The starting design is a 64-residue minibinder that lays its third strand alongside a strand of its target, the EngA-type G domain of the GTPase Der from Chlorobaculum tepidum. Every structure and binding outcome described here comes from computation rather than experiment.

Target sequence: IKLAVLGRPNVGKSSLVNALLGTERHIVSDVPGTTRDAIDSVLKRNGEEYVLIDTAGLRKRTKIDAGIEFYSSLRTARAIERCDVALVLLDARLGLESQDMKIIHMAIERKKGVLILVNKWDLVEKDSKTSKAFTDNLQNQLGNIGYIPVIFTSALTKKNCYRAIDTAAEIALNRR

Starting binder sequence: MVRYELKYEEKPDRTYLDVTMTDDDTGEEEVGMFSFKEPEKARALLAKLRAMSDDEVVRFVRSL

Structure prediction before any mutation:
Amino acid sequence: IKLAVLGRPNVGKSSLVNALLGTERHIVSDVPGTTRDAIDSVLKRNGEEYVLIDTAGLRKRTKIDAGIEFYSSLRTARAIERCDVALVLLDARLGLESQDMKIIHMAIERKKGVLILVNKWDLVEKDSKTSKAFTDNLQNQLGNIGYIPVIFTSALTKKNCYRAIDTAAEIALNRR
Amino acid sequence: MVRYELKYEEKPDRTYLDVTMTDDDTGEEEVGMFSFKEPEKARALLAKLRAMSDDEVVRFVRSL
């Protein structure tokens, strides 16, 4: 199952990928002469294999300075074409913005599975009703695509990160 | 011909620089969005992009 990890700069794409791959249970191959194919990472979970598209640079190396994050709509479109499910990350403090909607619509237009991950939730939560209020507002902004599943993730609680993988697998299998 | 627009915004915790490139023939848009922890690096890139020709900007963004 191929997963695209997508989102605007500073939504936590690298944090998610690092959380998923930080256990050293995966073989990441950098084969000379296949550098484009070597930009993916492989996650093995519960006997299943997942390809995290275009994520090698998020993990250990960046083409640019460590304090600089970059988002490319072209690379995003390429990742969507290759994926089974698009994991669209939002920053919980910023919510849904126009570029996020473009990413989601692009994946839907290509008939791909979509899962929204609201990342950095630990930075926002101040009471027990905050996630419901956020979800209600998000569903209102999404309108006719409000059916898309939403999972709240945190760098501090790695369990929600694996729940995202399990949910993405269900989405991919239901779309067979 | 591709034309581009720059959007630059310094916020308390990060600085953002967006390059929107539009194909004049098709109207298609391509976006490169940067986020900087250090504002001086954002200002340096902004100055660098302002010194580039349109074709150089497009090649730079696509090379990343």

Backbone hydrogen bonds pair binder V31, M33, S35 and K37 with target S73, Y71, E69 and G67, respectively. Binder F34, V61 and L64 gather around target F70, while binder F36 rests against target I68. Below, residues belong to the binder unless assigned to the target.

## Candidate 1

The replacements E5S, in the first strand, and L46R, in the first helix, alter residues with no lasting target contact. Carrying both, the design is predicted to bind slightly more strongly, and it becomes the working design. Neither new residue engages the target, so contacts do not explain the gain.

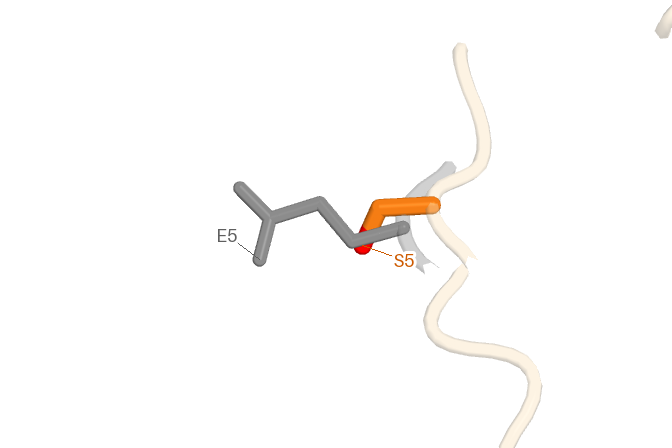
E5S is shown with the old side chain gray and the new one orange; target residues, elsewhere blue, are too distant to draw. In every panel, a dashed line is a polar contact in that particular model; the description keeps to bonds found in a majority of the models.

## Candidate 2

V31Y, S35R and F36S change third-strand residues touching target Y71, P9 and I68, respectively, and V61I changes a second-helix neighbour of target F70. With these replacements, predicted affinity falls, and the working design stands. Y31 adds hydrogen bonds to target Y71 and Q99, but R14 loses target N10 and G67. Removing the aromatic ring beside target I68 may also outweigh the added bonds.

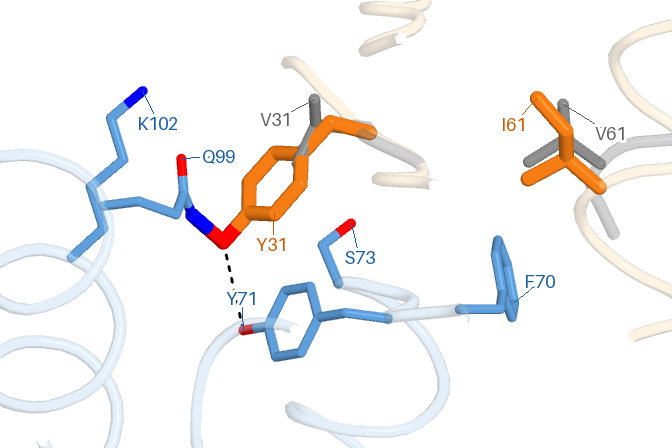
V31Y and V61I are shown with target F70, Y71, S73, Q99 and K102.

## Candidate 3

E28K alters a third-strand residue outside the interface, and L64A shortens the terminal leucine lying against target I64 and F70. The pair is computed to be roughly affinity-neutral and is not kept. A64 still touches target F70 and bonds through its backbone to target R75, which may make the longer side chain dispensable.

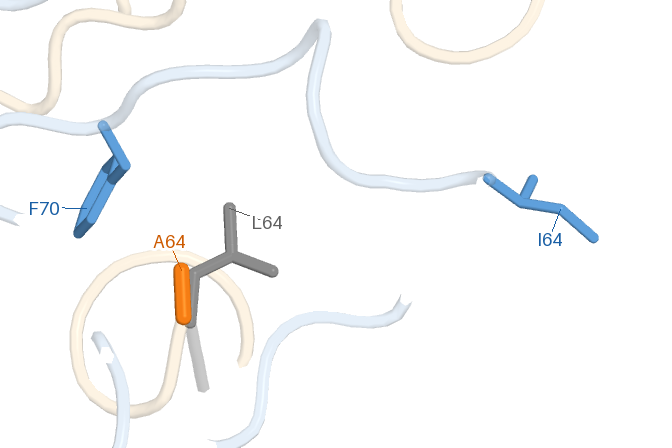
L64A is shown with target I64 and F70.

## Candidate 4

L64A again trims the neighbour of target I64 and F70, now with K11R at a first-strand position lacking a steady partner. Predicted affinity is essentially unaltered, and neither replacement is adopted. R11 forms a salt bridge with target E97 but approaches the positive target R8, while K41 loses its bridge to target D65. These effects may cancel.

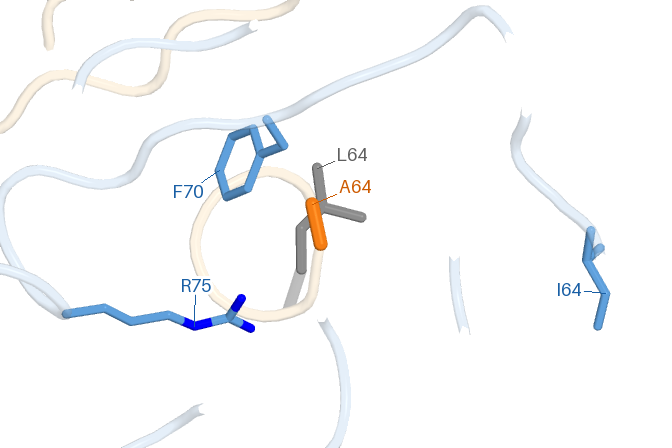
L64A is shown with target I64, F70 and R75.

## Candidate 5

R14F replaces a second-strand arginine that touches target N10 and bonds to the backbone of target G67. F34M and F36I remove the rings against target F70 and I68, and K41V removes the first-helix partner of target D65. Carrying all four, the binder is predicted to be weaker and is set aside. M34 and I36 keep their neighbours, but the hydrogen bond and salt bridge disappear. Either those losses or a poorer hydrophobic fit could be responsible.

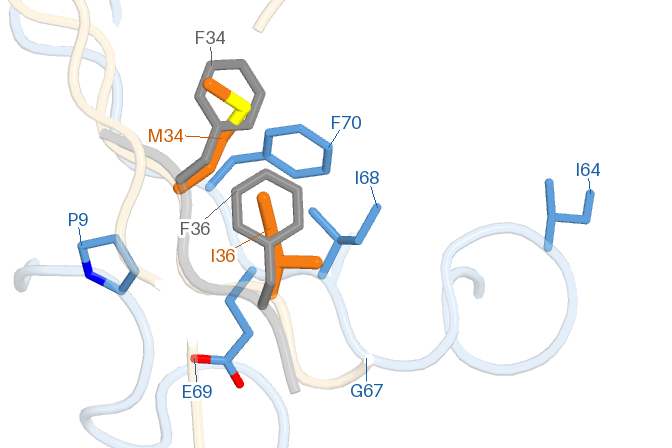
F34M and F36I are shown with target P9, I64 and G67 to F70.

## Candidate 6

G32L enlarges a glycine grazing target F70 and Y71, and M33V shortens the side chain against target P9, Y71 and Q99. K41G removes the partner of target D65, and L64R places a charge where leucine meets target I64 and F70. When these enter the binder, predicted affinity falls sharply, and they are discarded. No reliable bound arrangement emerges. Leucine may crowd the paired strands, although any of the four could contribute.

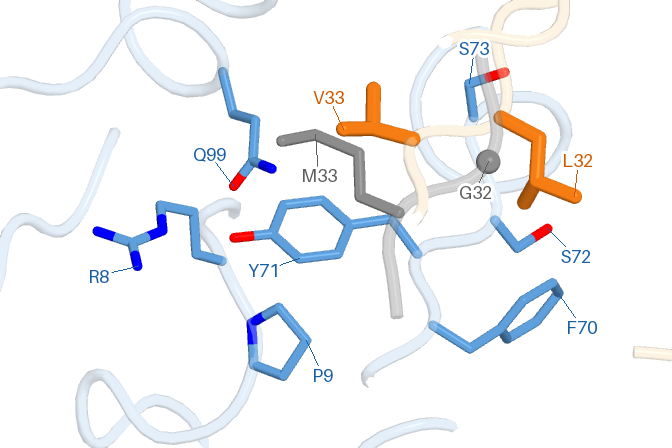
M33V and G32L are shown with target R8, P9, F70 to S73, and Q99.

## Candidate 7

In the second helix, F60Y alters a residue without steady target contact, and R62E one resting on target L74. The pair is computed to reduce affinity and is dropped. E62 no longer engages the target, and the L64 backbone loses its bond to target R75. Glutamate may be too short to substitute for arginine, or the tyrosine hydroxyl may disturb the helix's packing.

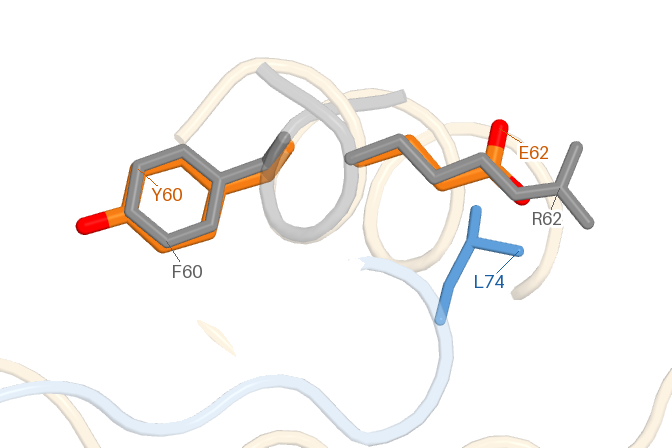
R62E and F60Y are shown with target L74.

## Candidate 8

E10P, R46L and V58T change residues outside the interface, while L64A shortens the side chain against target I64 and F70. Predicted affinity is compromised, so the working design stays. A64 retains target F70, and the K41 salt bridge is lost, but both also happen in neutral candidates. Proline in the first strand or threonine in the second helix may instead unsettle the fold.

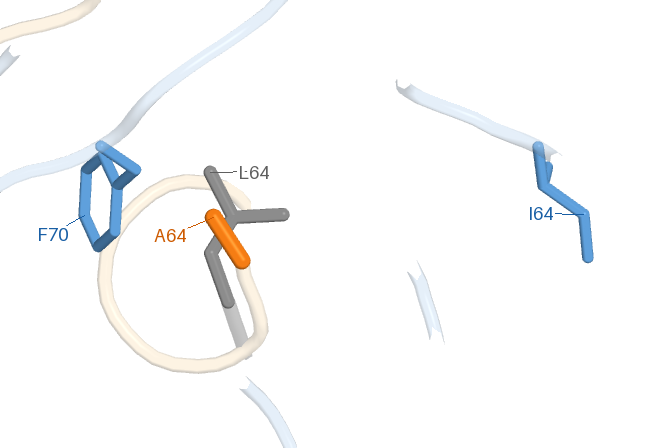
L64A is shown beside target I64 and F70.

## Candidate 9

D13E lengthens a loop residue brushing target R93. E30Y and V31N change the neighbours of target L74 and Y71, and M33K replaces the methionine against target P9, Y71 and Q99. Carrying these, the binder is predicted to be far weaker and is rejected. It cannot be placed on the target with confidence. A plausible cause is the exchange of two hydrophobic side chains for polar ones beside target Y71.

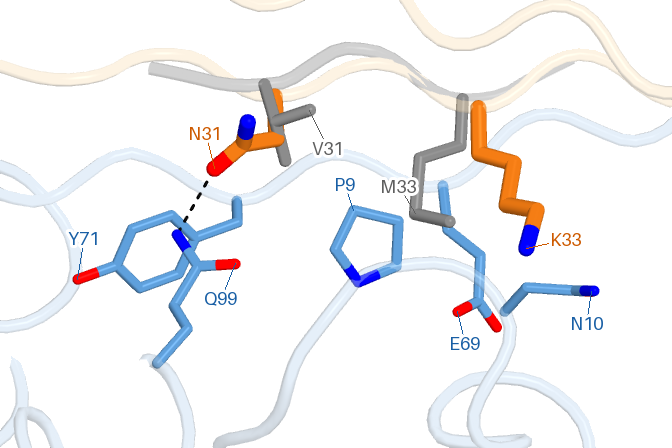
M33K and V31N are shown with target P9, N10, E69, Y71 and Q99, with the old binder laid onto the new pose.

## Candidate 10

M33Q and S35E replace two strand residues touching target P9, the methionine also reaching target Y71 and Q99. With both in place, predicted affinity falls, and neither is kept. Q33 bonds to target R8 but leaves target Q99, E35 trades target P9 for N10, and R14 and K37 lose their bonds to target G67. Glutamine may suit this largely nonpolar patch poorly, and E35 may be repelled by target E69.

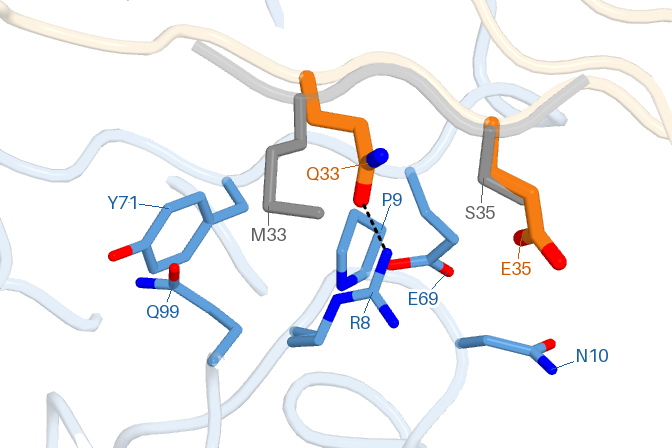
M33Q and S35E are shown with target R8, P9, N10, E69, Y71 and Q99.

## Candidate 11

K11R alters a lysine without a steady partner, D13E an aspartate grazing target R93, and L64A the leucine on target I64 and F70. The set is computed to be about affinity-neutral and is not retained. R11 again pairs with target E97 near target R8, while E13 only brushes target L94, perhaps too lightly to matter.

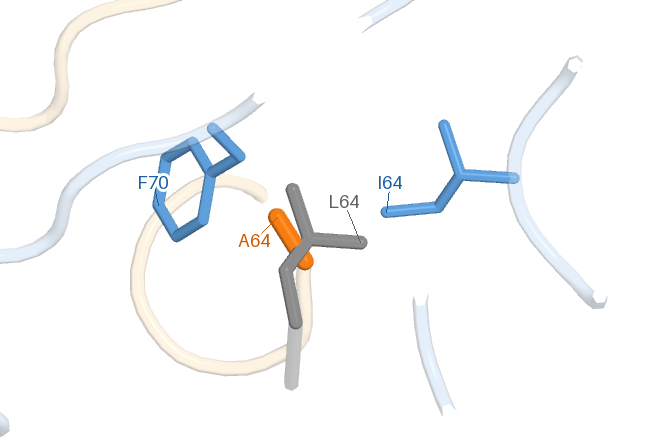
L64A is shown next to target I64 and F70.

## Candidate 12

M1G, K11R and E28K alter residues lacking steady target contacts, and L64A again shortens the neighbour of target I64 and F70. Predicted affinity is slightly improved, and all four enter the working design. A64 keeps target F70, R11 bridges to target E97, and D13 gains a salt bridge with target R93. That additional bridge may help, but no single replacement can be credited.

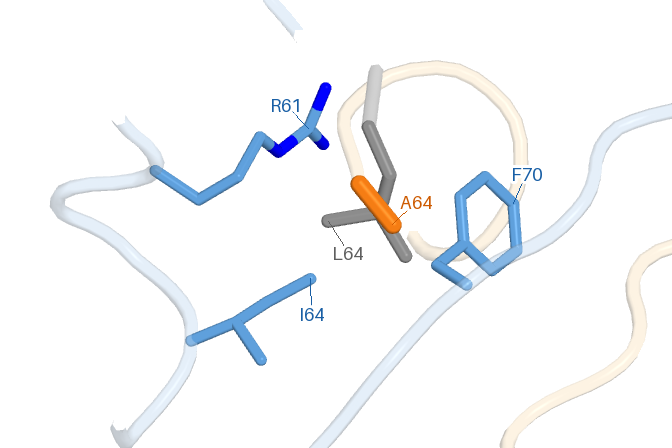
L64A is shown with target R61, I64 and F70.

## Candidate 13

R11K, R46L and A64L restore starting residues where R11 pairs with target E97, R46 has no steady partner, and A64 touches target F70. Carrying these reversions, the binder is predicted to bind much like the working design, which stands. The bridges to target E97 and R93 vanish, while L64 bonds through its backbone to target R75 and R14 bonds to target N10. These peripheral contacts may compensate for one another.

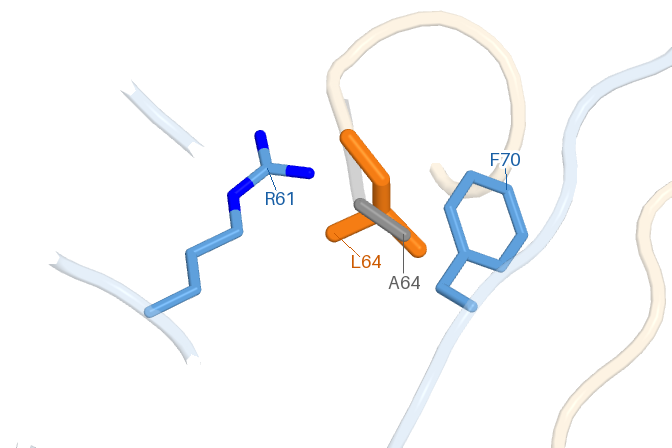
A64L is shown with target R61 and F70.

## Candidate 14

D13E lengthens the residue bridging to target R93, while D18T in the second strand and R43K in the first helix lie outside the interface. When these are introduced, predicted affinity rises, and all three are carried forward. E13 exchanges the bridge for contact with target L94, and R62 regains target L74. Glutamate's extra methylene may suit the leucine, but D13E also appears in neutral candidate 11, so its companions or background may matter.

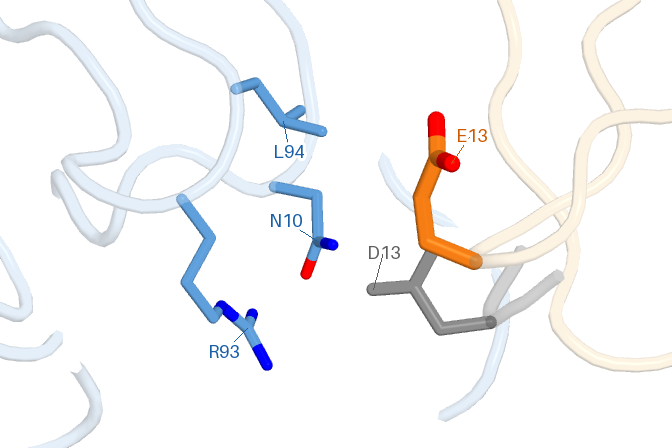
D13E is shown with target N10, R93 and L94.

## Candidate 15

R11K and E13N alter the partners of target E97 and L94. M33E replaces the methionine on target P9, Y71 and Q99, and S35K the serine on target P9 and E69. The set is computed to reduce affinity greatly and is rejected. E33 bridges to target R8 and K35 bonds to target N10, yet positions 11, 13 and 33 lose target E97, L94 and Q99, respectively. R14 also leaves target N10 and G67, as in both other candidates enlarging S35, which suggests crowding.

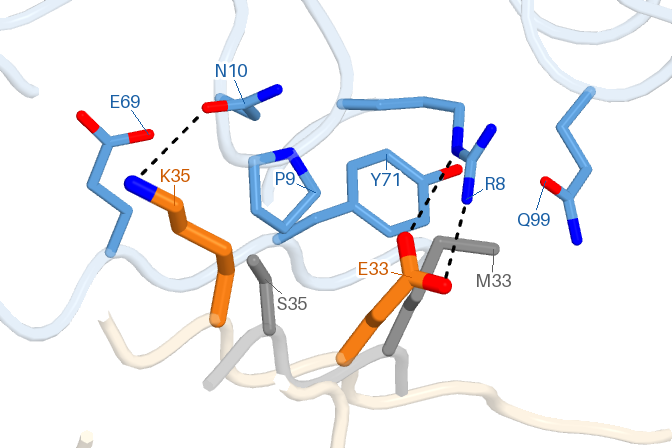
M33E and S35K are shown with target R8, P9, N10, E69, Y71 and Q99.

## The resulting design

Candidate 14 is the best overall, differing from the start by M1G, E5S, K11R, D13E, D18T, E28K, R43K, L46R and L64A. It is predicted to bind far better than the starting design, with moderate confidence in the modelled interface.

Final binder sequence: GVRYSLKYEERPERTYLTVTMTDDDTGKEEVGMFSFKEPEKAKALRAKLRAMSDDEVVRFVRSA

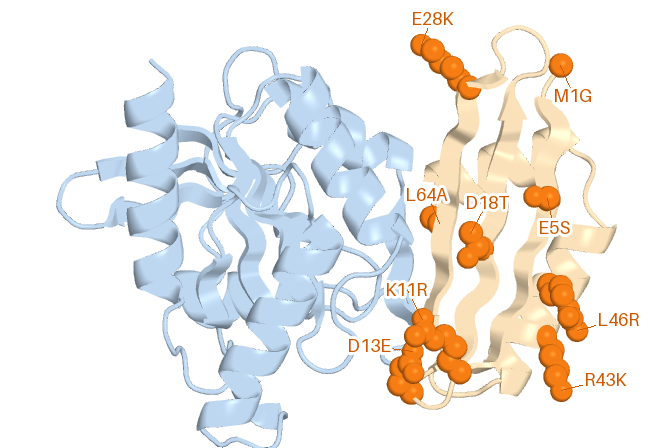
The final complex shows the target in pale blue, the binder in pale orange, and side chains that differ from the start as orange spheres.

The predictions favor a binder that preserves backbone pairing with target G67 to S73. Its strand keeps hydrophobic V31, compact G32, methionine at 33 against target P9, Y71 and Q99, a small serine at 35, and phenylalanines at 34 and 36 against target F70 and I68. Around this core, R14 bonds to target G67, K41 pairs with target D65, and R62 reaches target L74. The modelled gains accompany changes outside the core, including glutamate at 13 beside target L94, while position 64 accepts leucine or alanine.

Because the replacements come in groups, these individual preferences remain inferences. With that limit, the predictions favor avoiding polar or charged residues at 33, long charged ones at 35, bulk at 32, loss of the aromatic rings, and proline within a strand, even where a replacement offers a new hydrogen bond or salt bridge.